User: The target is the YjcQ protein from Flavonifractor plautii.

Target sequence: MEEYLNVYRCFYRVVGQLVARREFLTYQRQTSNSKAYEIAPARSVKELLEEQPLEQAQNMLQVWAAAGLVEAEPEIVVNTTVQGRTVRAIRFQRAAVSLVKDFIY

Starting antibody Fv, numbered sequentially along each chain: VH: DVQLVESGGGLVQPGGSRKLSCSASGFTFDKGLIHWVRQAPEKGLEWVAYINPKENSKYYADTVKGRFTISRDDPKNTLFLQMTSLRSEDTAMYYCVRETLIDDNFLLDFWGQGTTLTVSS VL: DIVMTQATSSVPVTPGESVSISCRSSKSVLKYYNYPLLYWFLQRPGQSPQLLIYRASTRASGVPDRFSGSGSGTAFTLTISRLEAEDVGVYYCMQMSQFPLTFGAGTKLELK

Predicted structure:
């Protein structure tokens, strides 16, 4: 029970900071509107995870992927193109990011 | 209905310290970001810092990082900007600004009247 | 940092005329396809800044329709039709697409 609460707390803290800092990327249209990801630089996500207590942060990306909060296929960290530049990025489920936005605002 | 009121400015010598306050009325600090934005007499507007009250996370502009700290007094519904190692460049009107989110648009639509800090030798 | 440039610092104006104010950003301020995070504020003498326009072209609540914004990507314009005396003050553009949030240096409208 407490492990699930720690996962959600960590997700809300990290995604909340990504939202507040505008770290979710601007990008060209890549697929149909049914693709529901918000994309953030992997470096930004990893830096914010390292600011969390170590035990809570370890393997958190794999935990989020297993929970369906981030996309794992083909990989959790993928190359994406944003404004003509290649960025190593993590794809967050848009619905999950929207819940974090509703929590903060 | 919603108001933000800044206080605590005044004259301070270089190297000194000062604590600014931002008090809310008409709402509590539990939704949206609260920003500090300053305006020097001869310059435009400059973003200084924010706090996300929901998670108590904070972010500072590089020009103030390590010298300025946001803190909270929840019983008084008040935010503080603790400033140390003040420089003449910190002389400005300091605004407390609430950020709201409407249809995925971040808006700075609630501004206080500001409080003036003067750092002068 | 995204640099916001307002090339004109001051414009003398007469009530009733139309005036345009330009703003350029050093990088795109688009968010998700066509959502420019570009804002216009008016600061009247002795007052705090007031939000006029967000999303480059959407008027904030209570802003008269004589204010209109346009532009995309890195080049933006605020137009005031049939200017009124109360419209004098300093106009700032601002971007919120990334931190630090950055403002233009301002364009002052003065009665002449």
């Amino acid at each position: 029970m407490e492990e699930y609460l720690n996962v959600y707390r960590c997700f809300y803290r990290v995604v909340g900071q990504l939202v507040a800092r505008r770290e979710f990327l601007t990008y060209q249209r890549q697929t149909s509107n049914s693709k529901a990801y918000e994309i953030a630089p992997a470096r930004s996500v990893k830096e914010l995870l390292e600011e969390q207590p170590l035990e809570q942060a370890q393997n958190m990306l794999q935990v989020w992927a297993a929970a369906g909060l981030v996309e794992a296929e083909p990989e959790i960290v993928v190359n994406t193109t944003v404004q003509g530049r290649t960025v190593r990025a993590i794809r967050f489920q848009r619905a999950a990011v929207s819940l974090v936005k509703d929590f903060i605002y | 209905d919603v108001q933000l009121v800044e206080s605590g400015g005044g004259l301070v010598q270089p190297g000194g310290s000062r604590k600014l306050s931002c008090s809310a009325s008409g709402f509590t600090f539990d939704k949206g970001l609260i920003h500090w934005v300053r305006q020097a007499p001869e310059k435009g507007l400059e973003w200084v810092a924010y706090i996300n009250p929901k998670e108590n996370s904070k972010y500072y502009a590089d020009t103030v990082k390590g010298r300025f700290t946001i803190s909270r007094d929840d019983p008084k519904n008040t935010l503080f900007l603790q400033m140390t190692s003040l420089r003449s460049e910190d002389t400005a009107m300091y605004y407390c600004v609430r950020e709201t989110l409407i249809d995925d648009n971040f808006l700075l639509d609630f501004w206080g009247q500001g409080t003036t800090l003067t750092v002068s030798s | 940092d995204i640099v916001m440039t307002q090339a004109t610092s001051s414009v003398p104006v007469t009530p009733g005329e139309s005036v345009s104010i330009s703003c350029r950003s050093s990088k795109s301020v688009l968010k998700y396809y066509n959502y420019p995070l570009l804002y216009w504020f008016l600061q009247r003498p002795g007052q705090s800044p007031q939000l006029l326009i967000y999303r480059a072209s959407t008027r904030a609540s209570g802003v008269p329709d004589r204010f209109s914004g346009s532009g995309s990507g890195t080049a933006f314009t605020l137009t005031i039709s049939r200017l009124e005396a109360e419209d004098v003050g300093v106009y700032y553009c601002m971007q919120m697409s990334q931190f630090p949030l950055t403002f233009g240096a301002g364009t002052k409208l003065e009665l002449k």

Model: All structures and binding outcomes here are computational predictions, and none has been measured.

User: VL Leu101, in CDR-L3, makes no steady target contact. Does L101F send predicted binding up, down or flat?

Model: Down. Phe101 reaches the target's Arg22, but VH Leu33 loses target Ala20 and VH Lys31 loses its hydrogen bond to target Tyr105. Fitting the ring may disturb this interface. The starting design stays.

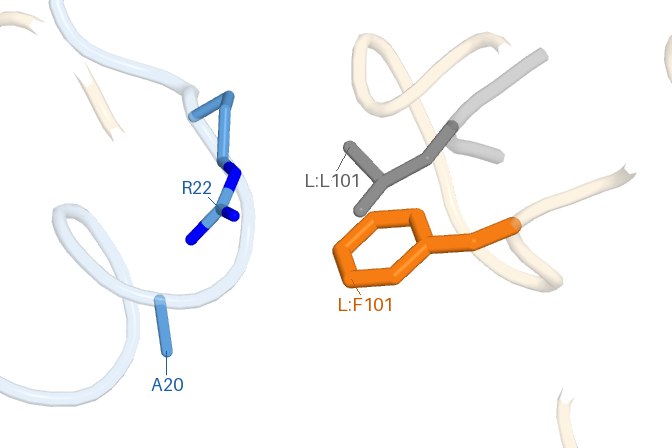
VL L101F near Ala20 and Arg22, with the old side chain gray, the new one orange and target residues blue. These views use one predicted model apiece and draw its polar contacts as dashes; the discussion ignores those that don't recur across predictions.

User: VL Phe99, in the same loop, rests against target Arg21 and Arg22. Does F99Y damage the interface?

Model: No, it likely benefits binding. Tyr99 keeps Arg21 and hydrogen-bonds to Arg22 and the target's Ala20 backbone, so the added hydroxyl probably finds useful partners. This becomes the best design so far.

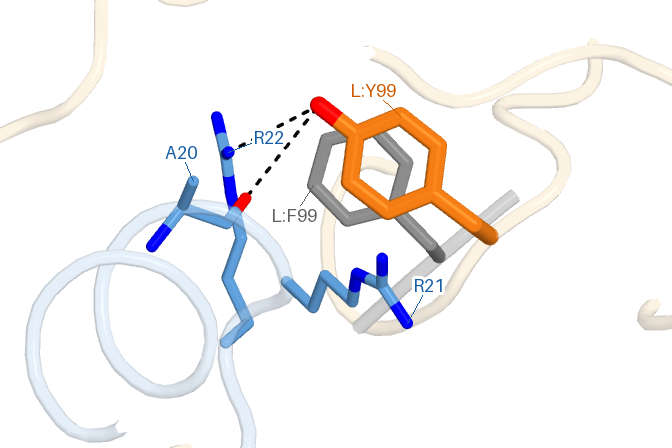
VL F99Y with target Ala20, Arg21 and Arg22.

User: In CDR-H1, VH Lys31 hydrogen-bonds to the backbone of target Asp102 and Tyr105, while VH Leu33 touches Ala20 and Tyr105. Do K31R and L33V reinforce the interaction?

Model: No, it is likely badly undermined. Arg31 loses the Tyr105 hydrogen bond, and the shorter Val33 misses Ala20. Either loss could be responsible.

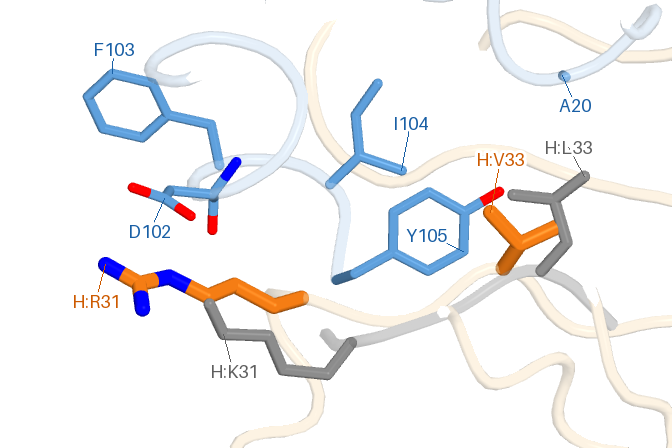
VH K31R and L33V with target Ala20, Asp102 and Tyr105.

User: VL Leu30, in CDR-L1, only grazes target Gln83. Does the L30I variant lose affinity?

Model: No, predicted affinity is preserved, and Leu30 stays. Isoleucine is just as peripheral. Backbone hydrogen bonds from VL Tyr32 and Tyr33 to target Thr26 disappear, apparently at little cost.

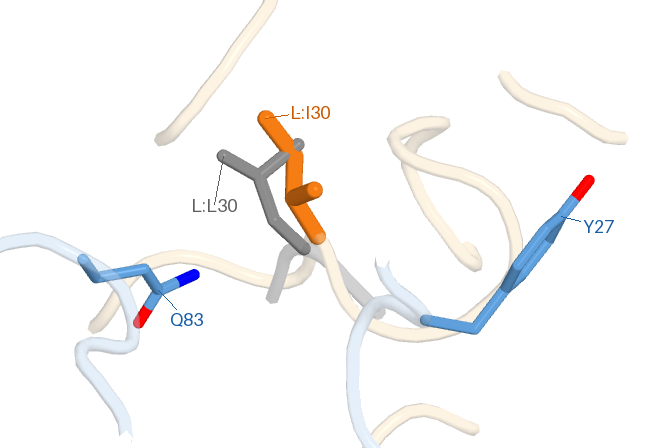
VL L30I near target Tyr27 and Gln83.

User: In CDR-H3, VH Leu101 touches target Lys101 and Tyr105, and VH Phe106 touches Val19, Arg22 and Tyr105. What is expected of L101I with F106Y?

Model: Binding is likely much impaired relative to the best design so far. Ile101 loses Lys101, while Tyr106 keeps the same partners. Earlier branching at 101 or a poorly accommodated hydroxyl at 106 might explain it.

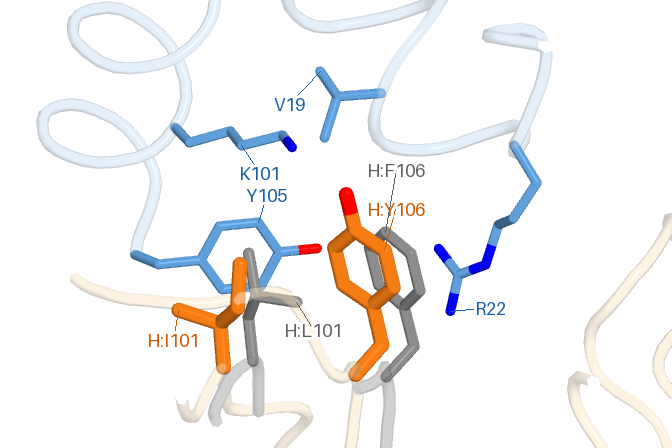
VH L101I and F106Y with target Val19, Arg22, Lys101 and Tyr105.

User: VH Glu55, in CDR-H2, lies against target Arg13. Say we introduce E55F: gain, loss or no real change?

Model: A predicted gain, and the mutation is kept. Phe55 retains Arg13 and adds the target's Tyr12, Phe103 and Ile104, a greasy patch that plausibly suits a ring better than a carboxylate. Elsewhere, VH Asp104 gains a salt bridge to target Arg94, though VL Tyr99 loses its Arg22 hydrogen bond.

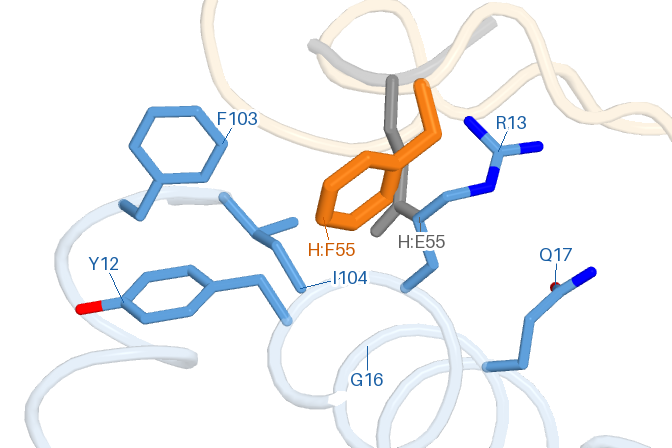
VH E55F with target Tyr12, Arg13, Phe103 and Ile104.

User: VL Tyr99 now touches target Arg21 and hydrogen-bonds to the Ala20 backbone, while VL Leu101 still lacks a steady partner. Up, down or flat for Y99V with L101F?

Model: Up, in the prediction, so both carry forward. Val99 gives up the hydrogen bond but holds Arg21, and Phe101 meets Arg22. Since L101F alone was unfavorable earlier, a smaller neighbor may make room for its ring. However, Phe55 has also arrived since then, and Y99V is not tested alone.

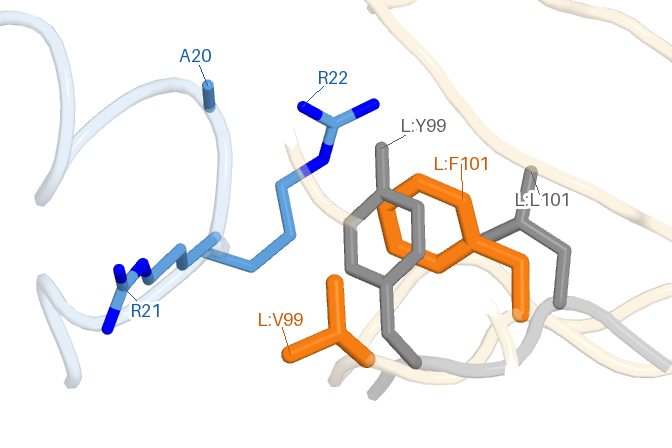
VL Y99V and L101F with target Ala20, Arg21 and Arg22.

User: VH Leu33 and VH Tyr50 both contact target Ala20. Do L33Q and Y50R together harm the interface?

Model: Yes, binding likely suffers severely. Gln33 keeps only Tyr105. Arg50 hydrogen-bonds to the Ala20 backbone but sits close to the target's positive Arg22. Repulsion and lost nonpolar packing could both contribute.

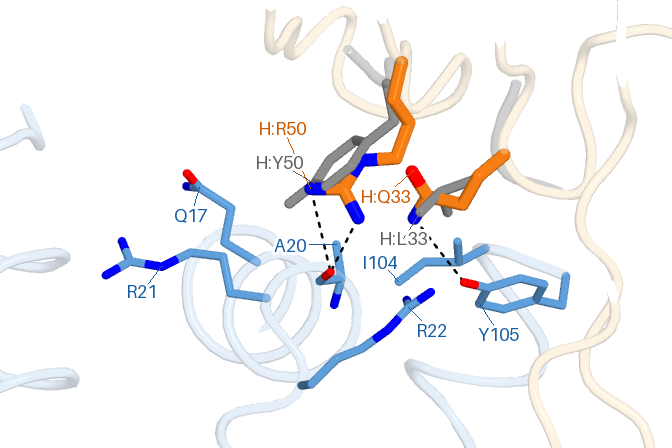
VH L33Q and Y50R with target Ala20, Arg22 and Tyr105.

User: Does VH L33H alone, replacing the leucine between target Ala20 and Tyr105, strengthen the interaction?

Model: No, it is predicted to be far weaker. His33 touches Tyr105 but not Ala20. This mutation isolates the position, suggesting that a flat, polar ring cannot supply leucine's nonpolar fit.

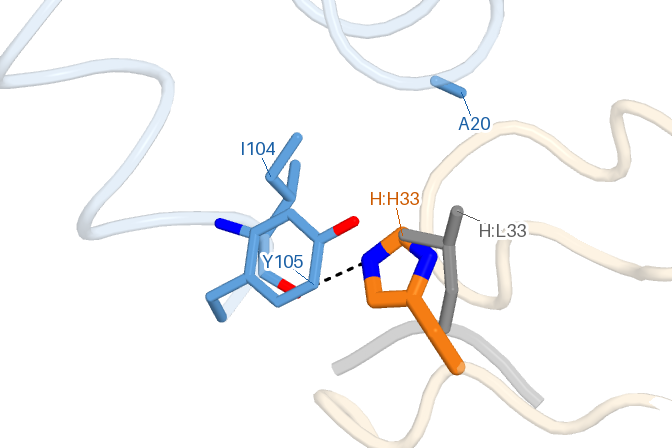
VH L33H with target Ala20, Ile104 and Tyr105.

User: VH Tyr59 leans on target Arg21, and VL Leu30 brushes Gln83. Is affinity lost with VH Y59S and VL L30E?

Model: No, modelled affinity is about the same, and neither is adopted. Ser59 scarcely reaches Arg21, while Glu30's backbone hydrogen-bonds to Gln83 and VH Tyr50 gains a hydrogen bond to target Gln17. Tyr59 may be dispensable, or the gains may offset its loss.

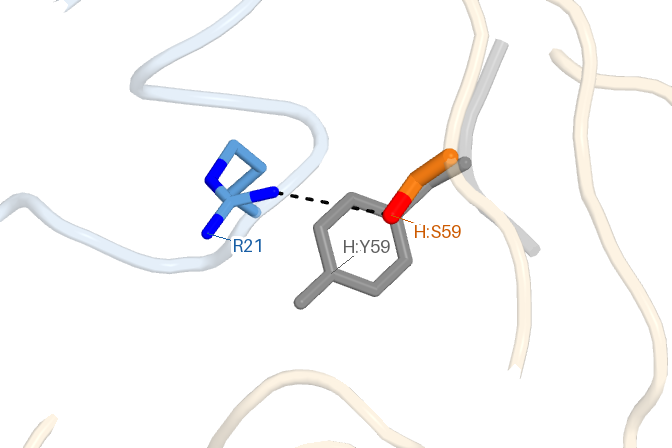
VH Y59S beside target Arg21.

User: VH Leu33 spans target Ala20 and Tyr105, and VH Leu101 spans Lys101 and Tyr105. How should L33V with L101W compare?

Model: Binding is likely far poorer. Valine again misses Ala20. Trp101 keeps leucine's partners, but VH Asp104 loses its salt bridges to target Arg94 and Lys101, perhaps because the bulky ring shifts the loop. Neither mutation can be singled out.

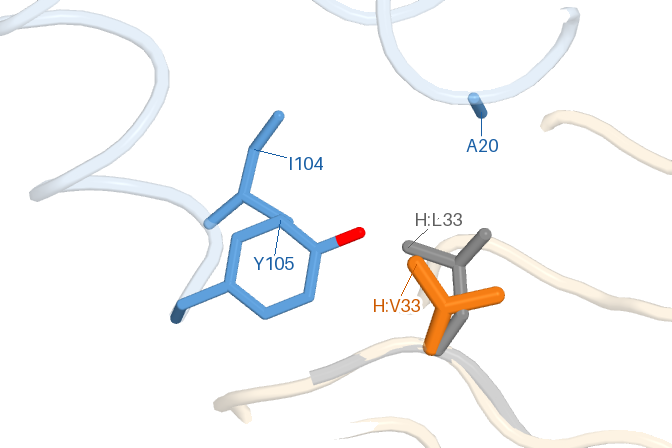
VH L33V with target Ala20, Ile104 and Tyr105.

User: VH Gly32 forms a backbone-to-backbone hydrogen bond with target Ile104. Gain, loss or no real change from G32N?

Model: A predicted loss. The bond disappears and Asn32 hardly touches Ile104. Having no side chain probably lets glycine bring the backbones together.

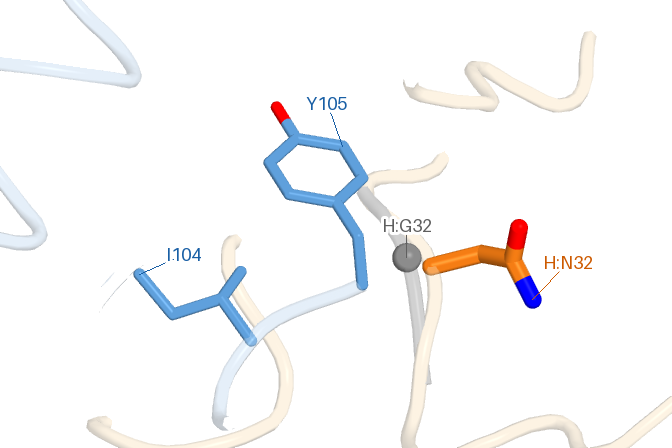
VH G32N near target Ile104 and Tyr105.

User: VH Phe55 covers target Tyr12, Arg13, Phe103 and Ile104, and VH Ser57 touches Gln17. Which way does binding go with F55G and S57L?

Model: Sharply down, by prediction. The complex cannot be modelled confidently, so new contacts are unknown. Removing the ring is a plausible cause, but Leu57 may also contribute.

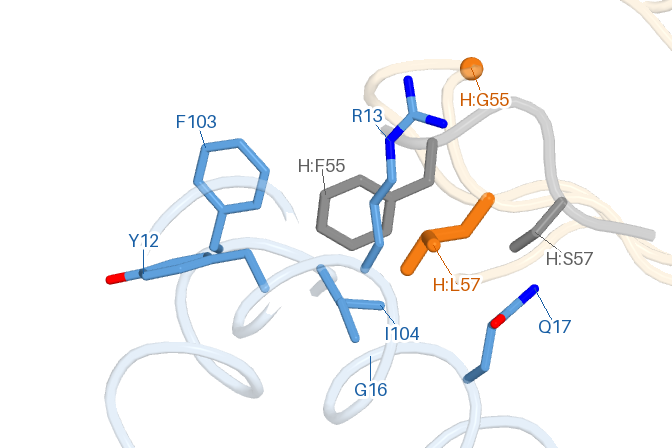
VH F55G and S57L with target Tyr12, Arg13, Gln17, Phe103 and Ile104.

User: VH Phe106 sits among target Val19, Arg22 and Tyr105. Is F106I damaging?

Model: Yes, binding likely suffers. Ile106 retains only Arg22, and VH Asp104's salt bridges vanish. Hydrophobicity alone seems insufficient without phenylalanine's reach and shape.

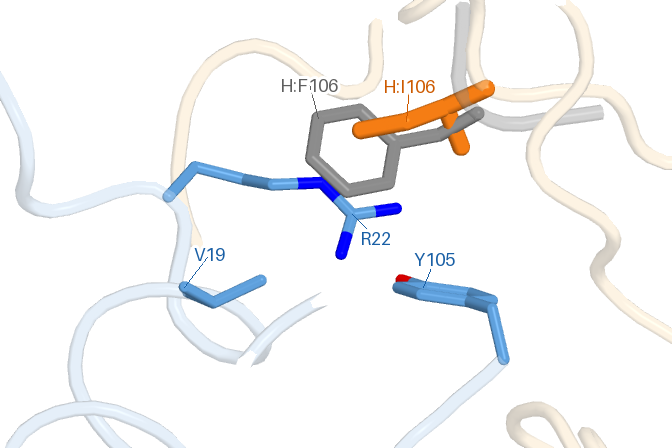
VH F106I with target Val19, Arg22 and Tyr105.

User: Take VH Leu33, against target Ala20 and Tyr105, and VL Leu30, skimming Gln83. Do VH L33G and VL L30V reinforce binding?

Model: No, it is likely greatly undermined. Gly33 loses Ala20 and nearly all contact with Tyr105, while Val30 remains marginal. Given the other variants at these positions, the gap at 33 is the likelier cause, although this pair cannot prove it.

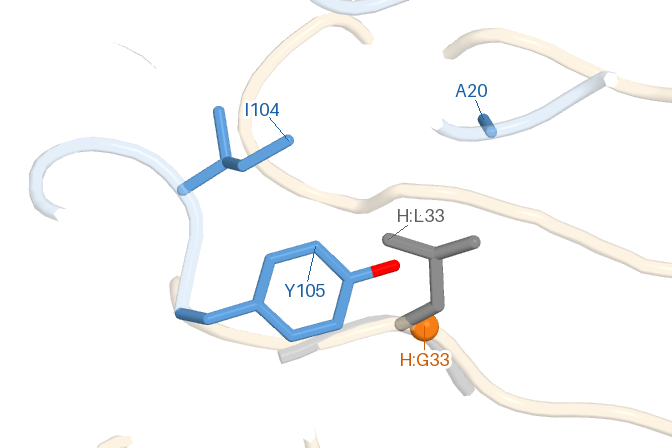
VH L33G with target Ala20, Ile104 and Tyr105.

User: VH Ser57 rests on target Gln17. Does S57R cost affinity?

Model: Yes, predicted affinity falls. Arg57 keeps Gln17 and forms a salt bridge with target Glu51, but also approaches target Arg13. That repulsion may outweigh the new pairing.

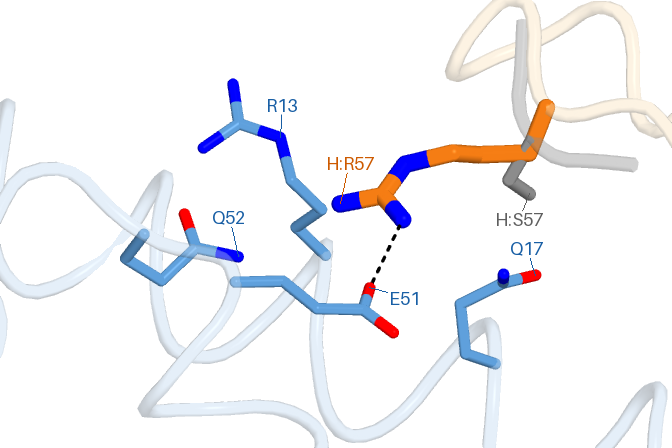
VH S57R with target Arg13, Gln17 and Glu51.

User: VH Leu101 and VH Phe106 share target Tyr105, with the leucine also on Lys101 and the phenylalanine on Val19 and Arg22. What is the outlook for L101P with F106M?

Model: Binding is likely heavily impaired. Pro101 has no steady contact, Met106 keeps only Tyr105, and VH Asp104 loses its salt bridges. Lost packing and a loop reshaped by proline could both matter.

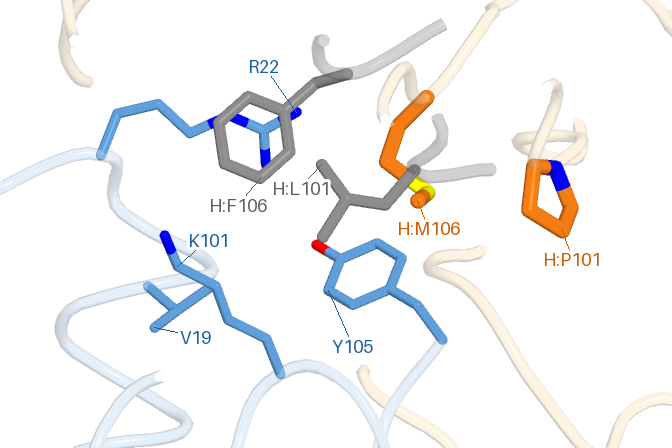
VH L101P and F106M with target Val19, Arg22, Lys101 and Tyr105.

User: VH Lys54 lies along target Phe103 and Ile104. Say we make K54E: gain, loss or no real change?

Model: A loss, as modelled. Glu54 keeps Phe103 but loses Ile104. Lysine's longer hydrocarbon stretch probably covers this patch better, though the charge reversal may matter too.

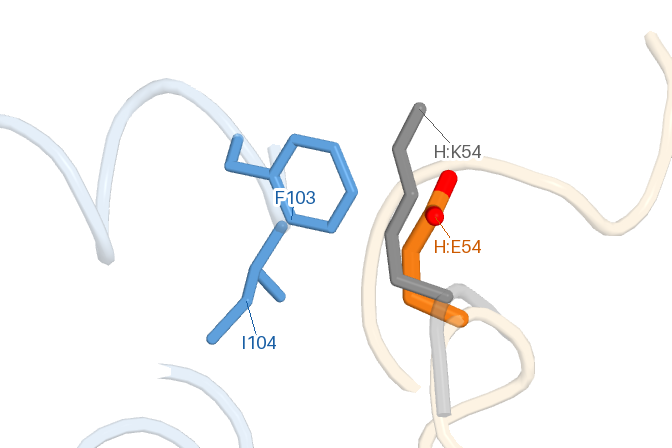
VH K54E with target Phe103 and Ile104.

User: Which design is best overall?

Model: The one carrying VH E55F, VL F99V and VL L101F. It is predicted to bind far better than the start, with a confidently modelled interface.

Final sequences: VH: DVQLVESGGGLVQPGGSRKLSCSASGFTFDKGLIHWVRQAPEKGLEWVAYINPKFNSKYYADTVKGRFTISRDDPKNTLFLQMTSLRSEDTAMYYCVRETLIDDNFLLDFWGQGTTLTVSS VL: DIVMTQATSSVPVTPGESVSISCRSSKSVLKYYNYPLLYWFLQRPGQSPQLLIYRASTRASGVPDRFSGSGSGTAFTLTISRLEAEDVGVYYCMQMSQVPFTFGAGTKLELK

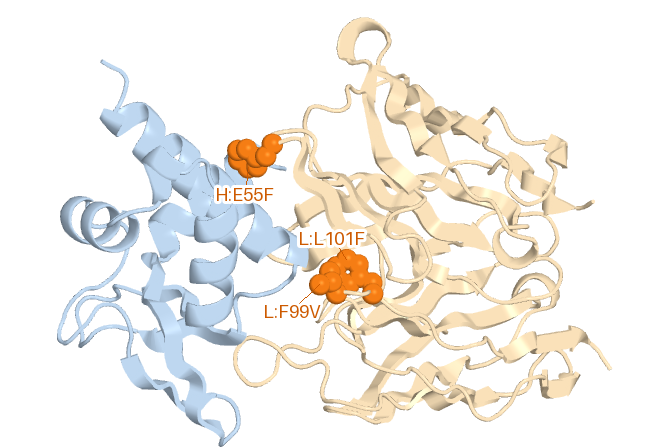
The final complex, with the target pale blue, the binder pale orange and side chains that differ from the start as orange spheres.

User: What does this target want from a binder?

Model: The predictions favor nonpolar packing around the target's Val19 to Arg22 and its C-terminal Phe103 to Tyr105. In VH, that means leucine at 33 to span Ala20 and Tyr105, phenylalanine at 55 for the patch by Tyr12, and phenylalanine at 106. Glycine at 32 and lysine at 54 appear to suit Ile104. VH Leu101 is worth keeping, though it is only changed alongside other mutations.

The favored design also keeps VH Lys31's hydrogen bonds to the target backbone, and pairs VH Glu99 with target Arg22 and VH Asp104 with target Arg94 and Lys101. In VL, the predictions favor Val99 and Phe101 together against Arg21 and Arg22, while position 30 seems tolerant.

They argue against shorter or polar residues at VH 33, added bulk at VH 32, losing the ring at VH 106, and new positive charges near the target's Arg13 or Arg22.